User: The target is a DUF6922 domain-containing protein: MAARNRSSHTSIPLAPNGLPASSDWLFPEYDFEKMTPKKHYSTIIERILERGRWDEINWLFDHYGEKQVKQWVRQHGFQGLSRRSFALWKLVLGIKRYRRPWWAKIDNAWPY
The starting binder is a nanobody: EVQLVESGGGLVQAGGSLRLSCVASGIDIETRGMAWYRQPPGNERDWVATILFSLTFYADSVKGRFTVSRDNAKNTLYLQMNSLEPEDTATYYCWDVITDIWGQGTLVTVSS

In silico complex, binder last:
Amino acid sequence: MAARNRSSHTSIPLAPNGLPASSDWLFPEYDFEKMTPKKHYSTIIERILERGRWDEINWLFDHYGEKQVKQWVRQHGFQGLSRRSFALWKLVLGIKRYRRPWWAKIDNAWPY
Amino acid sequence: EVQLVESGGGLVQAGGSLRLSCVASGIDIETRGMAWYRQPPGNERDWVATILFSLTFYADSVKGRFTVSRDNAKNTLYLQMNSLEPEDTATYYCWDVITDIWGQGTLVTVSS
Repeated sequence: MAARNRSSHTSIPLAPNGLPASSDWLFPEYDFEKMTPKKHYSTIIERILERGRWDEINWLFDHYGEKQVKQWVRQHGFQGLSRRSFALWKLVLGIKRYRRPWWAKIDNAWPY
Repeated sequence: EVQLVESGGGLVQAGGSLRLSCVASGIDIETRGMAWYRQPPGNERDWVATILFSLTFYADSVKGRFTVSRDNAKNTLYLQMNSLEPEDTATYYCWDVITDIWGQGTLVTVSS
């Protein structure tokens, strides 16, 4: 990240587990207090990109870095994000090449 | 109604600089993701840069030479282009992530 990006505040309040304190609602199937950014990185990236607030998204890129988040979207975004969110993050991050299942390369438009 | 109007394009010699502007109406750009794309003559639209809150992202081909920023009081997105090269020749578009609205574009021609 450029130094100018880091001049803004990255001081979102964090829970003891290292995640934004505000983000527990994103992970209802988990015991939030037992989650860690290291162990649960894929789920954390997925949920914050899909439903996160702007300050949680800012934390996500600050914590994992642009390279790791962009790579996650390339590898997992097609299946892991809603169609709208994936389209959005492709454009925001300038992603042209990404992993698709073989069935997604077939015309899947229904006539109805 | 959302409108985006780009300006500041023109003819410039290689090594020169230009600043593009994108004036937004009908939206508040302060809290949004906005991006610059460019379309070289006879080619597909390529991503250039994105600003998302305090975060900025750049295509590898422009990193270190281009800077995206905004002036919230003027509701205007900027692209500062330095060390221009002939391959930067393109029509530059601004894009609003939320509304999926594009501007009409501004032509930048970089002569050798």
Where do they meet?

Model: The site is mostly helical, comprising target W54, I57, N58, F61, E66, K70, L88, W89, L91, V92 and L93, plus loop residues G94 and K96. The binder approaches with CDR2 (T50, L52, S54, L55, F57), CDR3 (W95, V97) and its framework (Y37, D46, W47). Numbering runs sequentially along each chain, without an antibody scheme. All structures and binding outcomes here are computed, with no measurements behind them.

User: Does G33->I/F53->G/I98->T render the binder less effective at binding the target?

Model: No, it is predicted to be more effective. None of the old residues has a steady contact. Now binder I33 in CDR1 rests against target W54, L88 and V92, T98 meets target W110, and G53 grazes target W54. The pose shifts, and binder D46 loses its salt bridge to target K96. Covering a hydrophobic patch with isoleucine plausibly helps, though no substitution is isolated. This mutant becomes the parent for further changes.

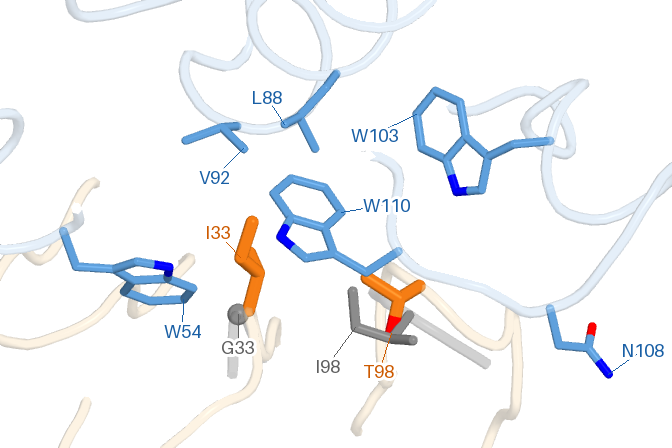
I98->T and G33->I, with old side chains gray, new ones orange, and target W54, L88, V92 and W110 blue. Here and below, any dashes link polar atoms that lie close in one sampled model; the description keeps to bonds found in a majority of the models.

User: Can the L55->Y/T56->F/T98->N mutant out-bind the parent?

Model: No, it falls short in the prediction. In the parent, L55 lies against target I57, N58 and F61, T56 brushes target E66, and T98 touches target W110. The mutant cannot be placed reliably, so crowding by the new aromatic rings is only a guess.

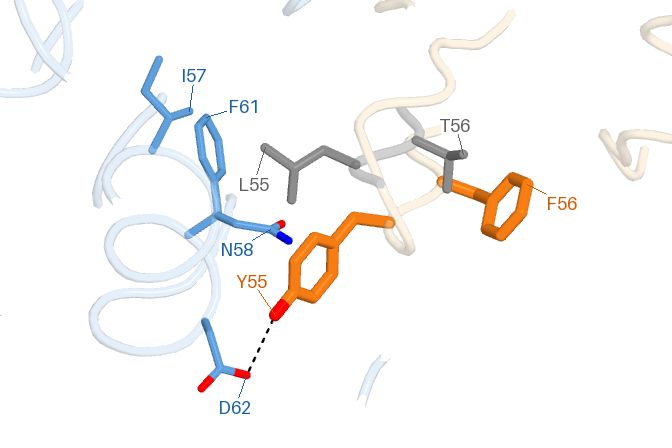
L55->Y and T56->F beside target I57, N58, F61 and D62.

User: True or false: L55->G would cost the binder some of its binding.

Model: True, much of the predicted binding is lost, and no dependable pose emerges. Glycine removes the side chain covering target I57, N58 and F61 and makes the loop more flexible. Either effect could matter.

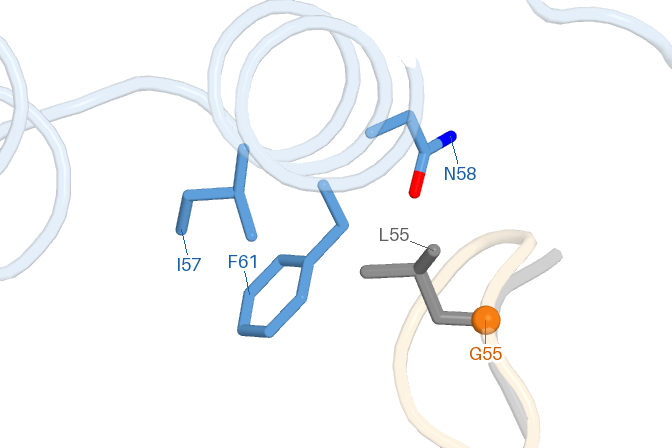
L55->G overlaid on the parent's pose, with target I57, N58 and F61.

User: What happens to binding if we go with D100->N?

Model: Predicted binding gets weaker. Binder D100 in CDR3 forms a salt bridge with target R100, hydrogen-bonds to target Y98 and touches target A104. Asparagine keeps none of these, and as the pose shifts, binder W95 leaves target P101. The two side chains are similar in size, which points to the missing charge.

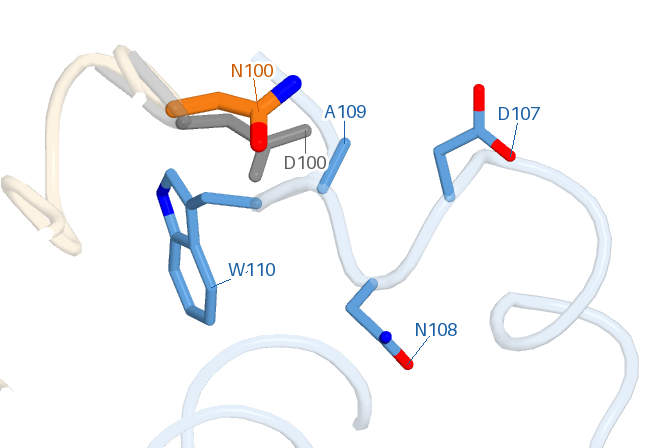
D100->N with the parent overlaid on the new pose, near target D107, N108, A109 and W110.

User: What's the verdict on I33->V/T50->L?

Model: Unfavourable, with weaker modelled binding. The shorter valine loses isoleucine's contacts with target W54, L88 and V92, while L50 touches target V92 as threonine does. In the shifted pose, binder W47 slides from target L93 and G94 to L91 and V92, and binder F57 leaves target E66. Either substitution could be responsible.

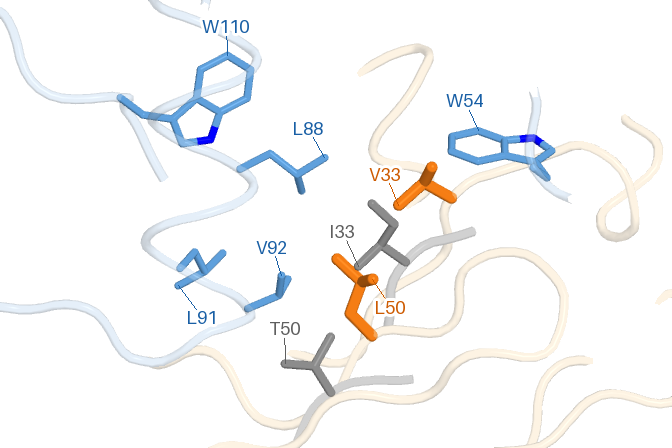
I33->V/T50->L among target W54, L88, L91, V92 and W110.

User: Were the binder to carry L52->A, how would it fare relative to the parent?

Model: Likely far worse, by the prediction. Binder L52 in CDR2 sits against target W54 and W89, and the mutant has no trustworthy placement. Alanine's methyl group is probably too short to reach those tryptophan rings.

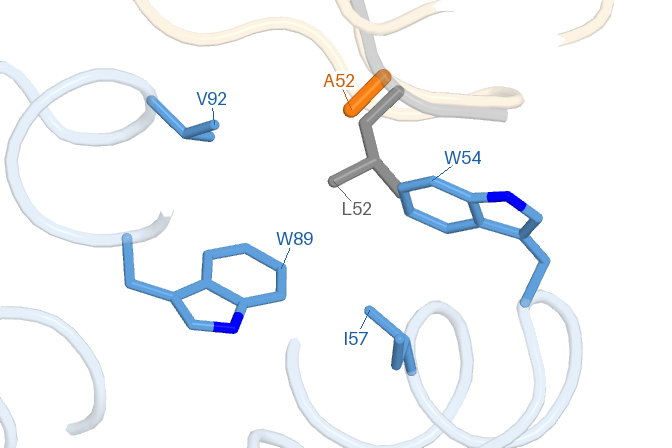
L52->A with target W54, I57, W89 and V92.

User: Does F57->E make the binder less effective?

Model: Yes, it is predicted to be far less effective. Binder F57 spans target F61, E66, V92 and L93, whereas the mutant's position is uncertain. Glutamate would remove a ring from a largely nonpolar patch and bring negative charge near target E66, both plausible penalties.

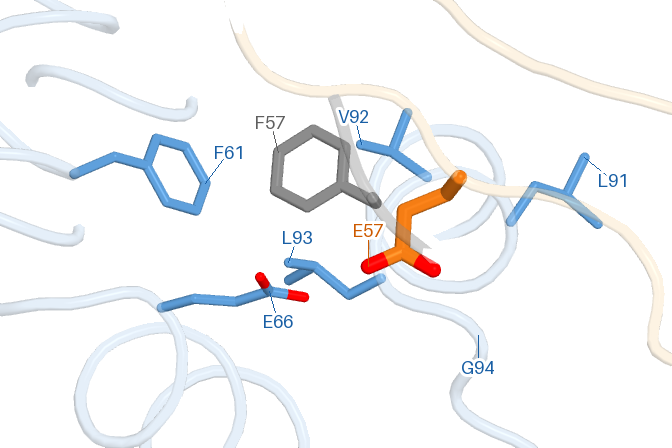
F57->E beside target F61, E66, V92 and L93.

User: Can the D28->I/T31->S/T99->G/D100->N mutant out-bind the parent?

Model: No, its computed binding falls short. Binder positions 28 and 99 have no steady contact before or after, and position 31 loses a faint touch on target W54. N100 again gives up target Y98, R100 and A104 as the pose shifts. D100->N hurts on its own, so it may be enough to explain this.

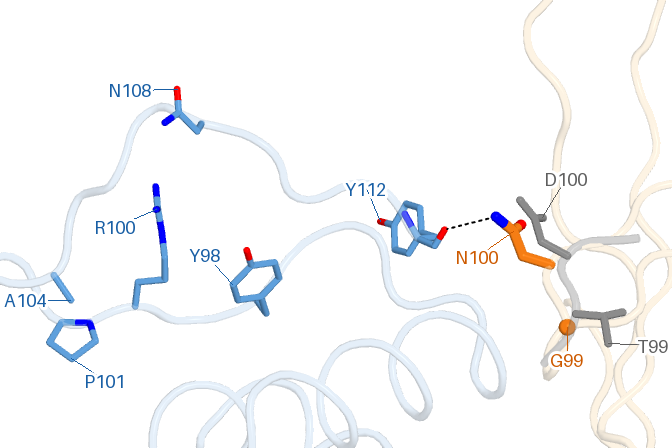
D100->N and T99->G with target Y98, R100, P101 and A104.

User: True or false: T99->N would cost the binder some binding.

Model: True, and the predicted loss is large, with no reliable pose. Binder T99 has no steady contact with the target, so the contacts do not explain this result.

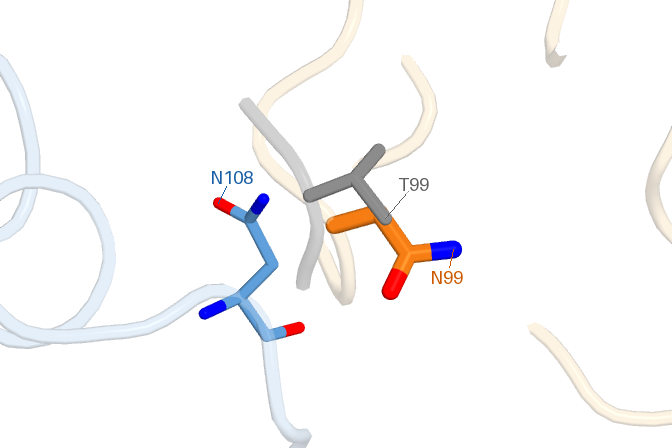
T99->N overlaid on the parent's pose, near target N108.

User: What happens to binding with L55->P?

Model: It is expected to get much weaker, and no convincing complex emerges. Proline is unlikely to reproduce leucine's reach across target I57, N58 and F61, and its ring constrains the backbone. Since flexible glycine also fares badly, losing the leucine side chain is the simplest shared explanation.

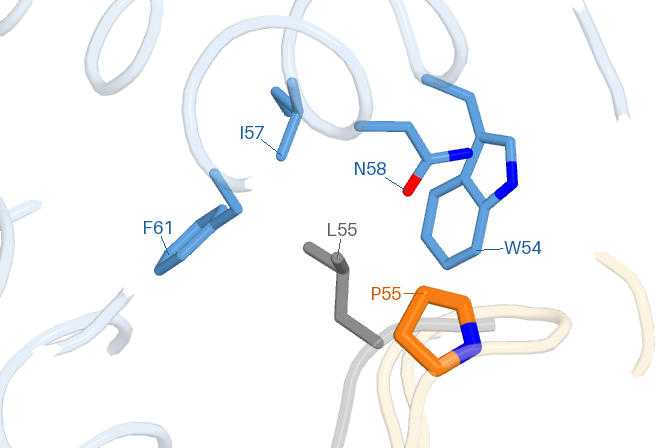
L55->P beside target W54, I57, N58 and F61.

User: What's the verdict on I33->W?

Model: Unfavourable, with weaker predicted binding. Tryptophan meets target W89 in place of W54, L88 and V92. The pose moves, separating binder L52 from target W89, binder W95 from target P101 and binder D100 from target R100, although binder W47 and V97 gain contacts. The ring seems too bulky for the space isoleucine occupies.

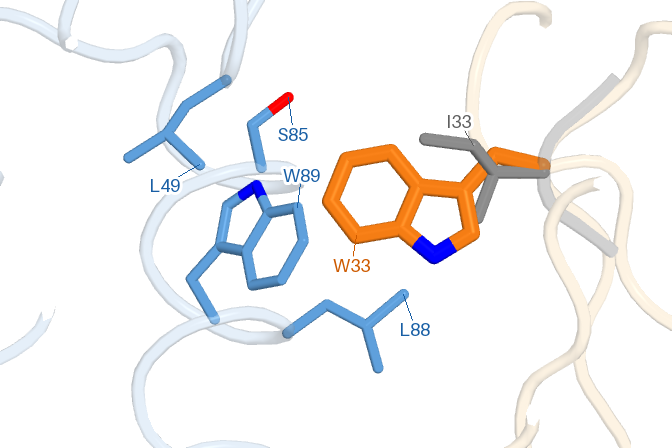
I33->W with the parent overlaid on the new pose, near target L49, S85, L88 and W89.

User: Were the binder to carry L52->M/V97->I, how would it fare?

Model: Likely better than the parent, as modelled. Binder M52 keeps leucine's contacts with target W54 and W89. Binder V97 only skims target L88, P101 and W103, whereas I97 settles against target L91. The pose shifts, giving binder K63 a salt bridge to target E66, while binder I33, W95 and D100 lose target L88, P101 and R100, respectively. Slightly longer hydrophobic side chains may fit better, but their contributions cannot be separated. This becomes the parent.

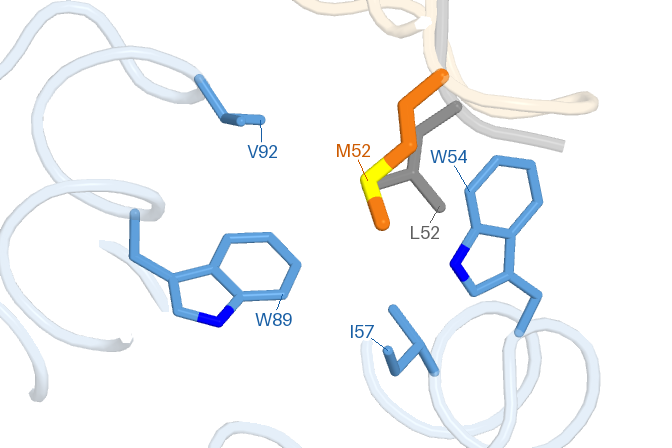
L52->M with target W54, I57, W89 and V92.

User: Does L55->F/F57->K render the binder less effective?

Model: Yes, far less effective in the prediction, and the pose is different. Binder position 55 leaves target I57, N58 and F61 and merely grazes A2, A3 and R4. Binder K57 touches target L91 and V92, losing phenylalanine's contacts with F61, E66 and L93. Lysine may suit this patch poorly, as glutamate seems to, but it is not tested alone.

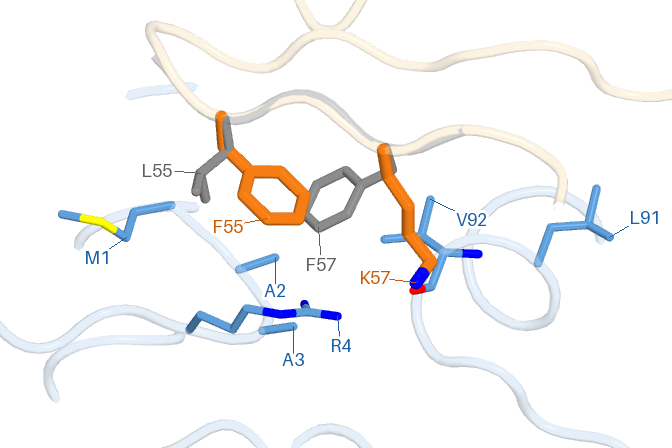
L55->F/F57->K with the parent overlaid on the new pose, near target A2, A3, R4, L91 and V92.

User: Can the T31->V/T50->Y/G53->N/L55->P mutant out-bind the parent?

Model: No, it is predicted to fall far short, without a dependable pose. In the parent, T31 and G53 brush target W54, T50 hydrogen-bonds to the backbone of target V92, and L55 covers target I57, N58 and F61. L55->P is very damaging alone in an earlier parent and could suffice here. A bulky tyrosine might add crowding.

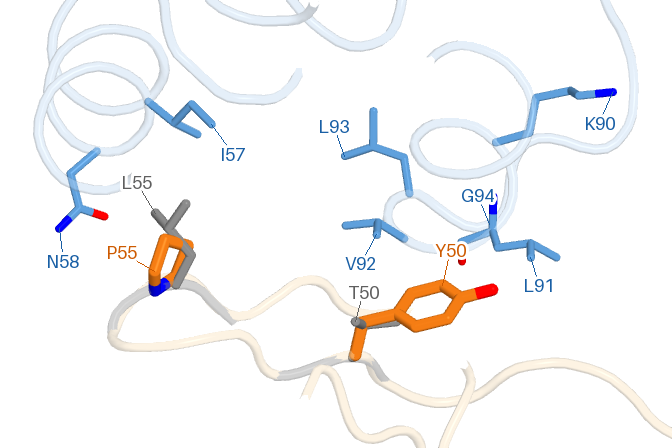
T50->Y and L55->P overlaid on the parent's pose, with target I57, N58, L91, V92 and L93.

User: True or false: I33->L/F57->E would cost the binder some binding.

Model: True, computed binding drops sharply. The parent's I33 touches target V92 and its F57 covers target F61, E66, V92 and L93, but the mutant cannot be positioned with any certainty. F57->E alone also causes a large loss, so this says little about leucine at 33.

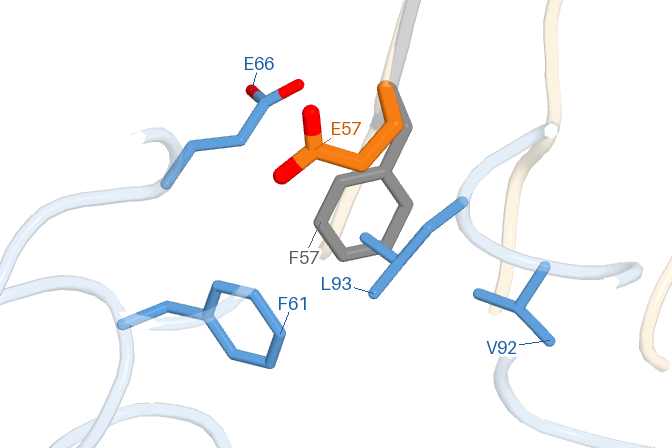
F57->E overlaid on the parent's pose, with target F61, E66, V92 and L93.

User: What happens to binding if we go with D100->G?

Model: It improves in the prediction, and G100 is carried forward. Neither residue has a steady target contact here, so contacts do not explain the gain. The background differs from that of D100->N: this parent already lacks the salt bridge to target R100, which may be why the charge is now dispensable.

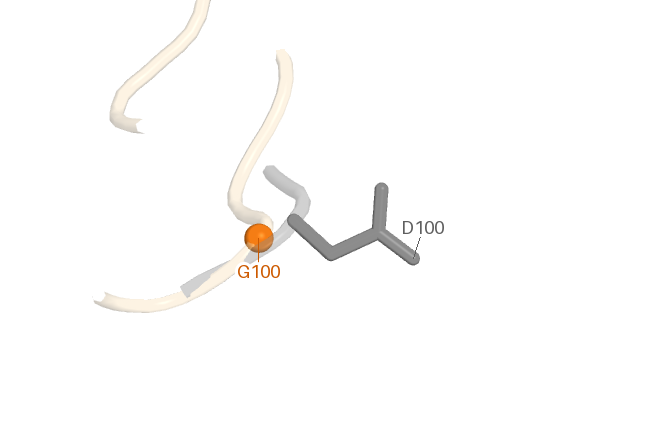
D100->G, with no target residue close enough to draw.

User: What's the verdict on E30->K/T31->D/R32->H/T99->D?

Model: Favourable: modelled binding improves, and this becomes the parent. Binder positions 30 to 32 in CDR1 only graze target W54 before and after, and position 99 still has no steady contact. Altered charge distribution or loop shape might contribute, but the contacts single out no cause.

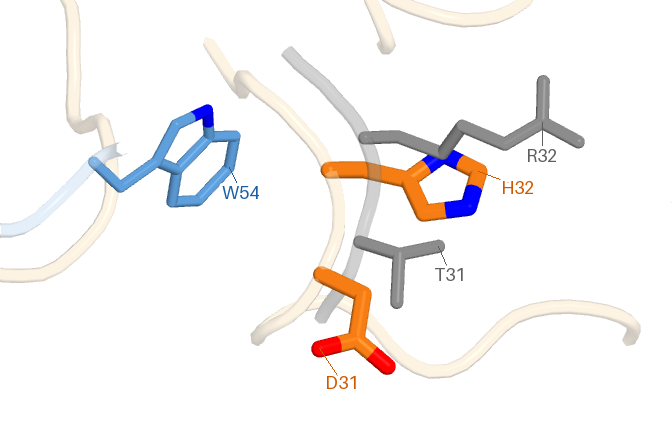
T31->D and R32->H beside target W54.

User: Were the binder to carry D28->I, how would it fare?

Model: Likely on par with the parent, by the prediction, so it is not kept. Neither side chain at binder position 28 engages the target steadily. Binder D31 and I33 pick up target N5 and A3, respectively, without evident benefit.

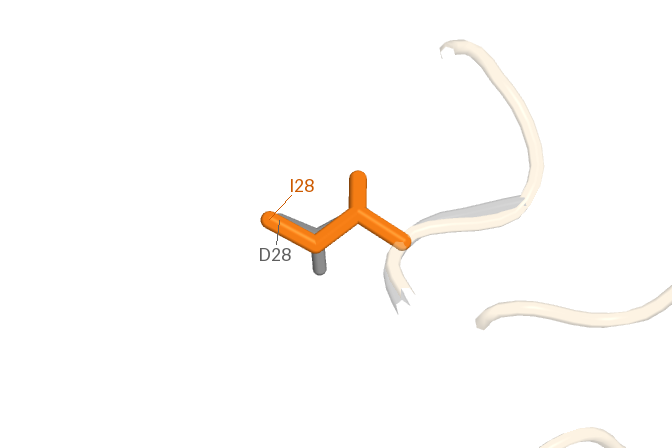
D28->I with the parent overlaid on the new pose and no target residue close enough to draw.

User: Does D28->I/T56->I make the binder less effective?

Model: No, it is predicted to be about equally effective, and the parent stays. Binder position 28 still lacks a steady contact, and I56 loses threonine's faint touch on target E66, which apparently matters little.

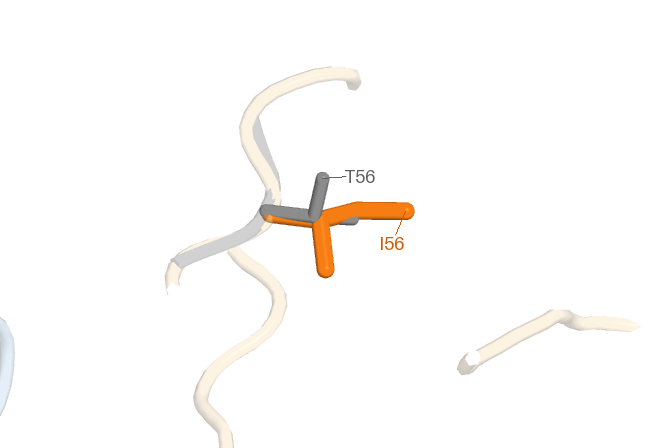
T56->I, with no target residue close enough to draw.

User: Which design comes out best overall?

Model: The one carrying E30->K/T31->D/R32->H/G33->I/L52->M/F53->G/V97->I/I98->T/T99->D/D100->G. It is predicted to bind far better than the starting nanobody, with a confidently modelled interface. Its sequence is: EVQLVESGGGLVQAGGSLRLSCVASGIDIKDHIMAWYRQPPGNERDWVATIMGSLTFYADSVKGRFTVSRDNAKNTLYLQMNSLEPEDTATYYCWDITDGIWGQGTLVTVSS

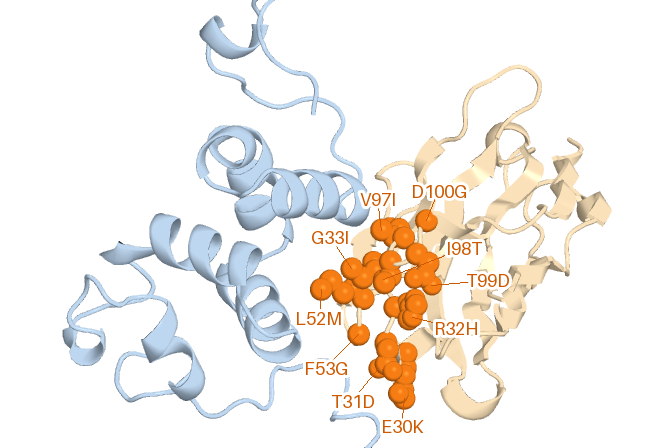
The whole final complex, with the target pale blue, the binder pale orange, and side chains that differ from the start as orange spheres.

User: What does this target want from a binder?

Model: The predictions favour well-sized hydrophobic side chains against its helices. In CDR2, that means leucine at 55 for target I57, N58 and F61, phenylalanine at 57 for target F61, E66, V92 and L93, and methionine or leucine at 52 for target W54 and W89. Binder I33 covers target W54, L88 and V92, while binder W95 and I97 meet target L91.

Polar contacts surround that core. Binder T50 hydrogen-bonds to the backbone of target V92, binder S54 to target N58, and binder D46 and K63 pair with target K96 and E66, respectively. None of these is tested alone.

The predictions argue against alanine at binder position 52, glycine or proline at 55, glutamate and possibly lysine at 57, tryptophan at 33 and, for unclear reasons, asparagine at 99. At binder position 100, they favour aspartate over asparagine while it reaches target R100, and glycine over aspartate once that contact is gone.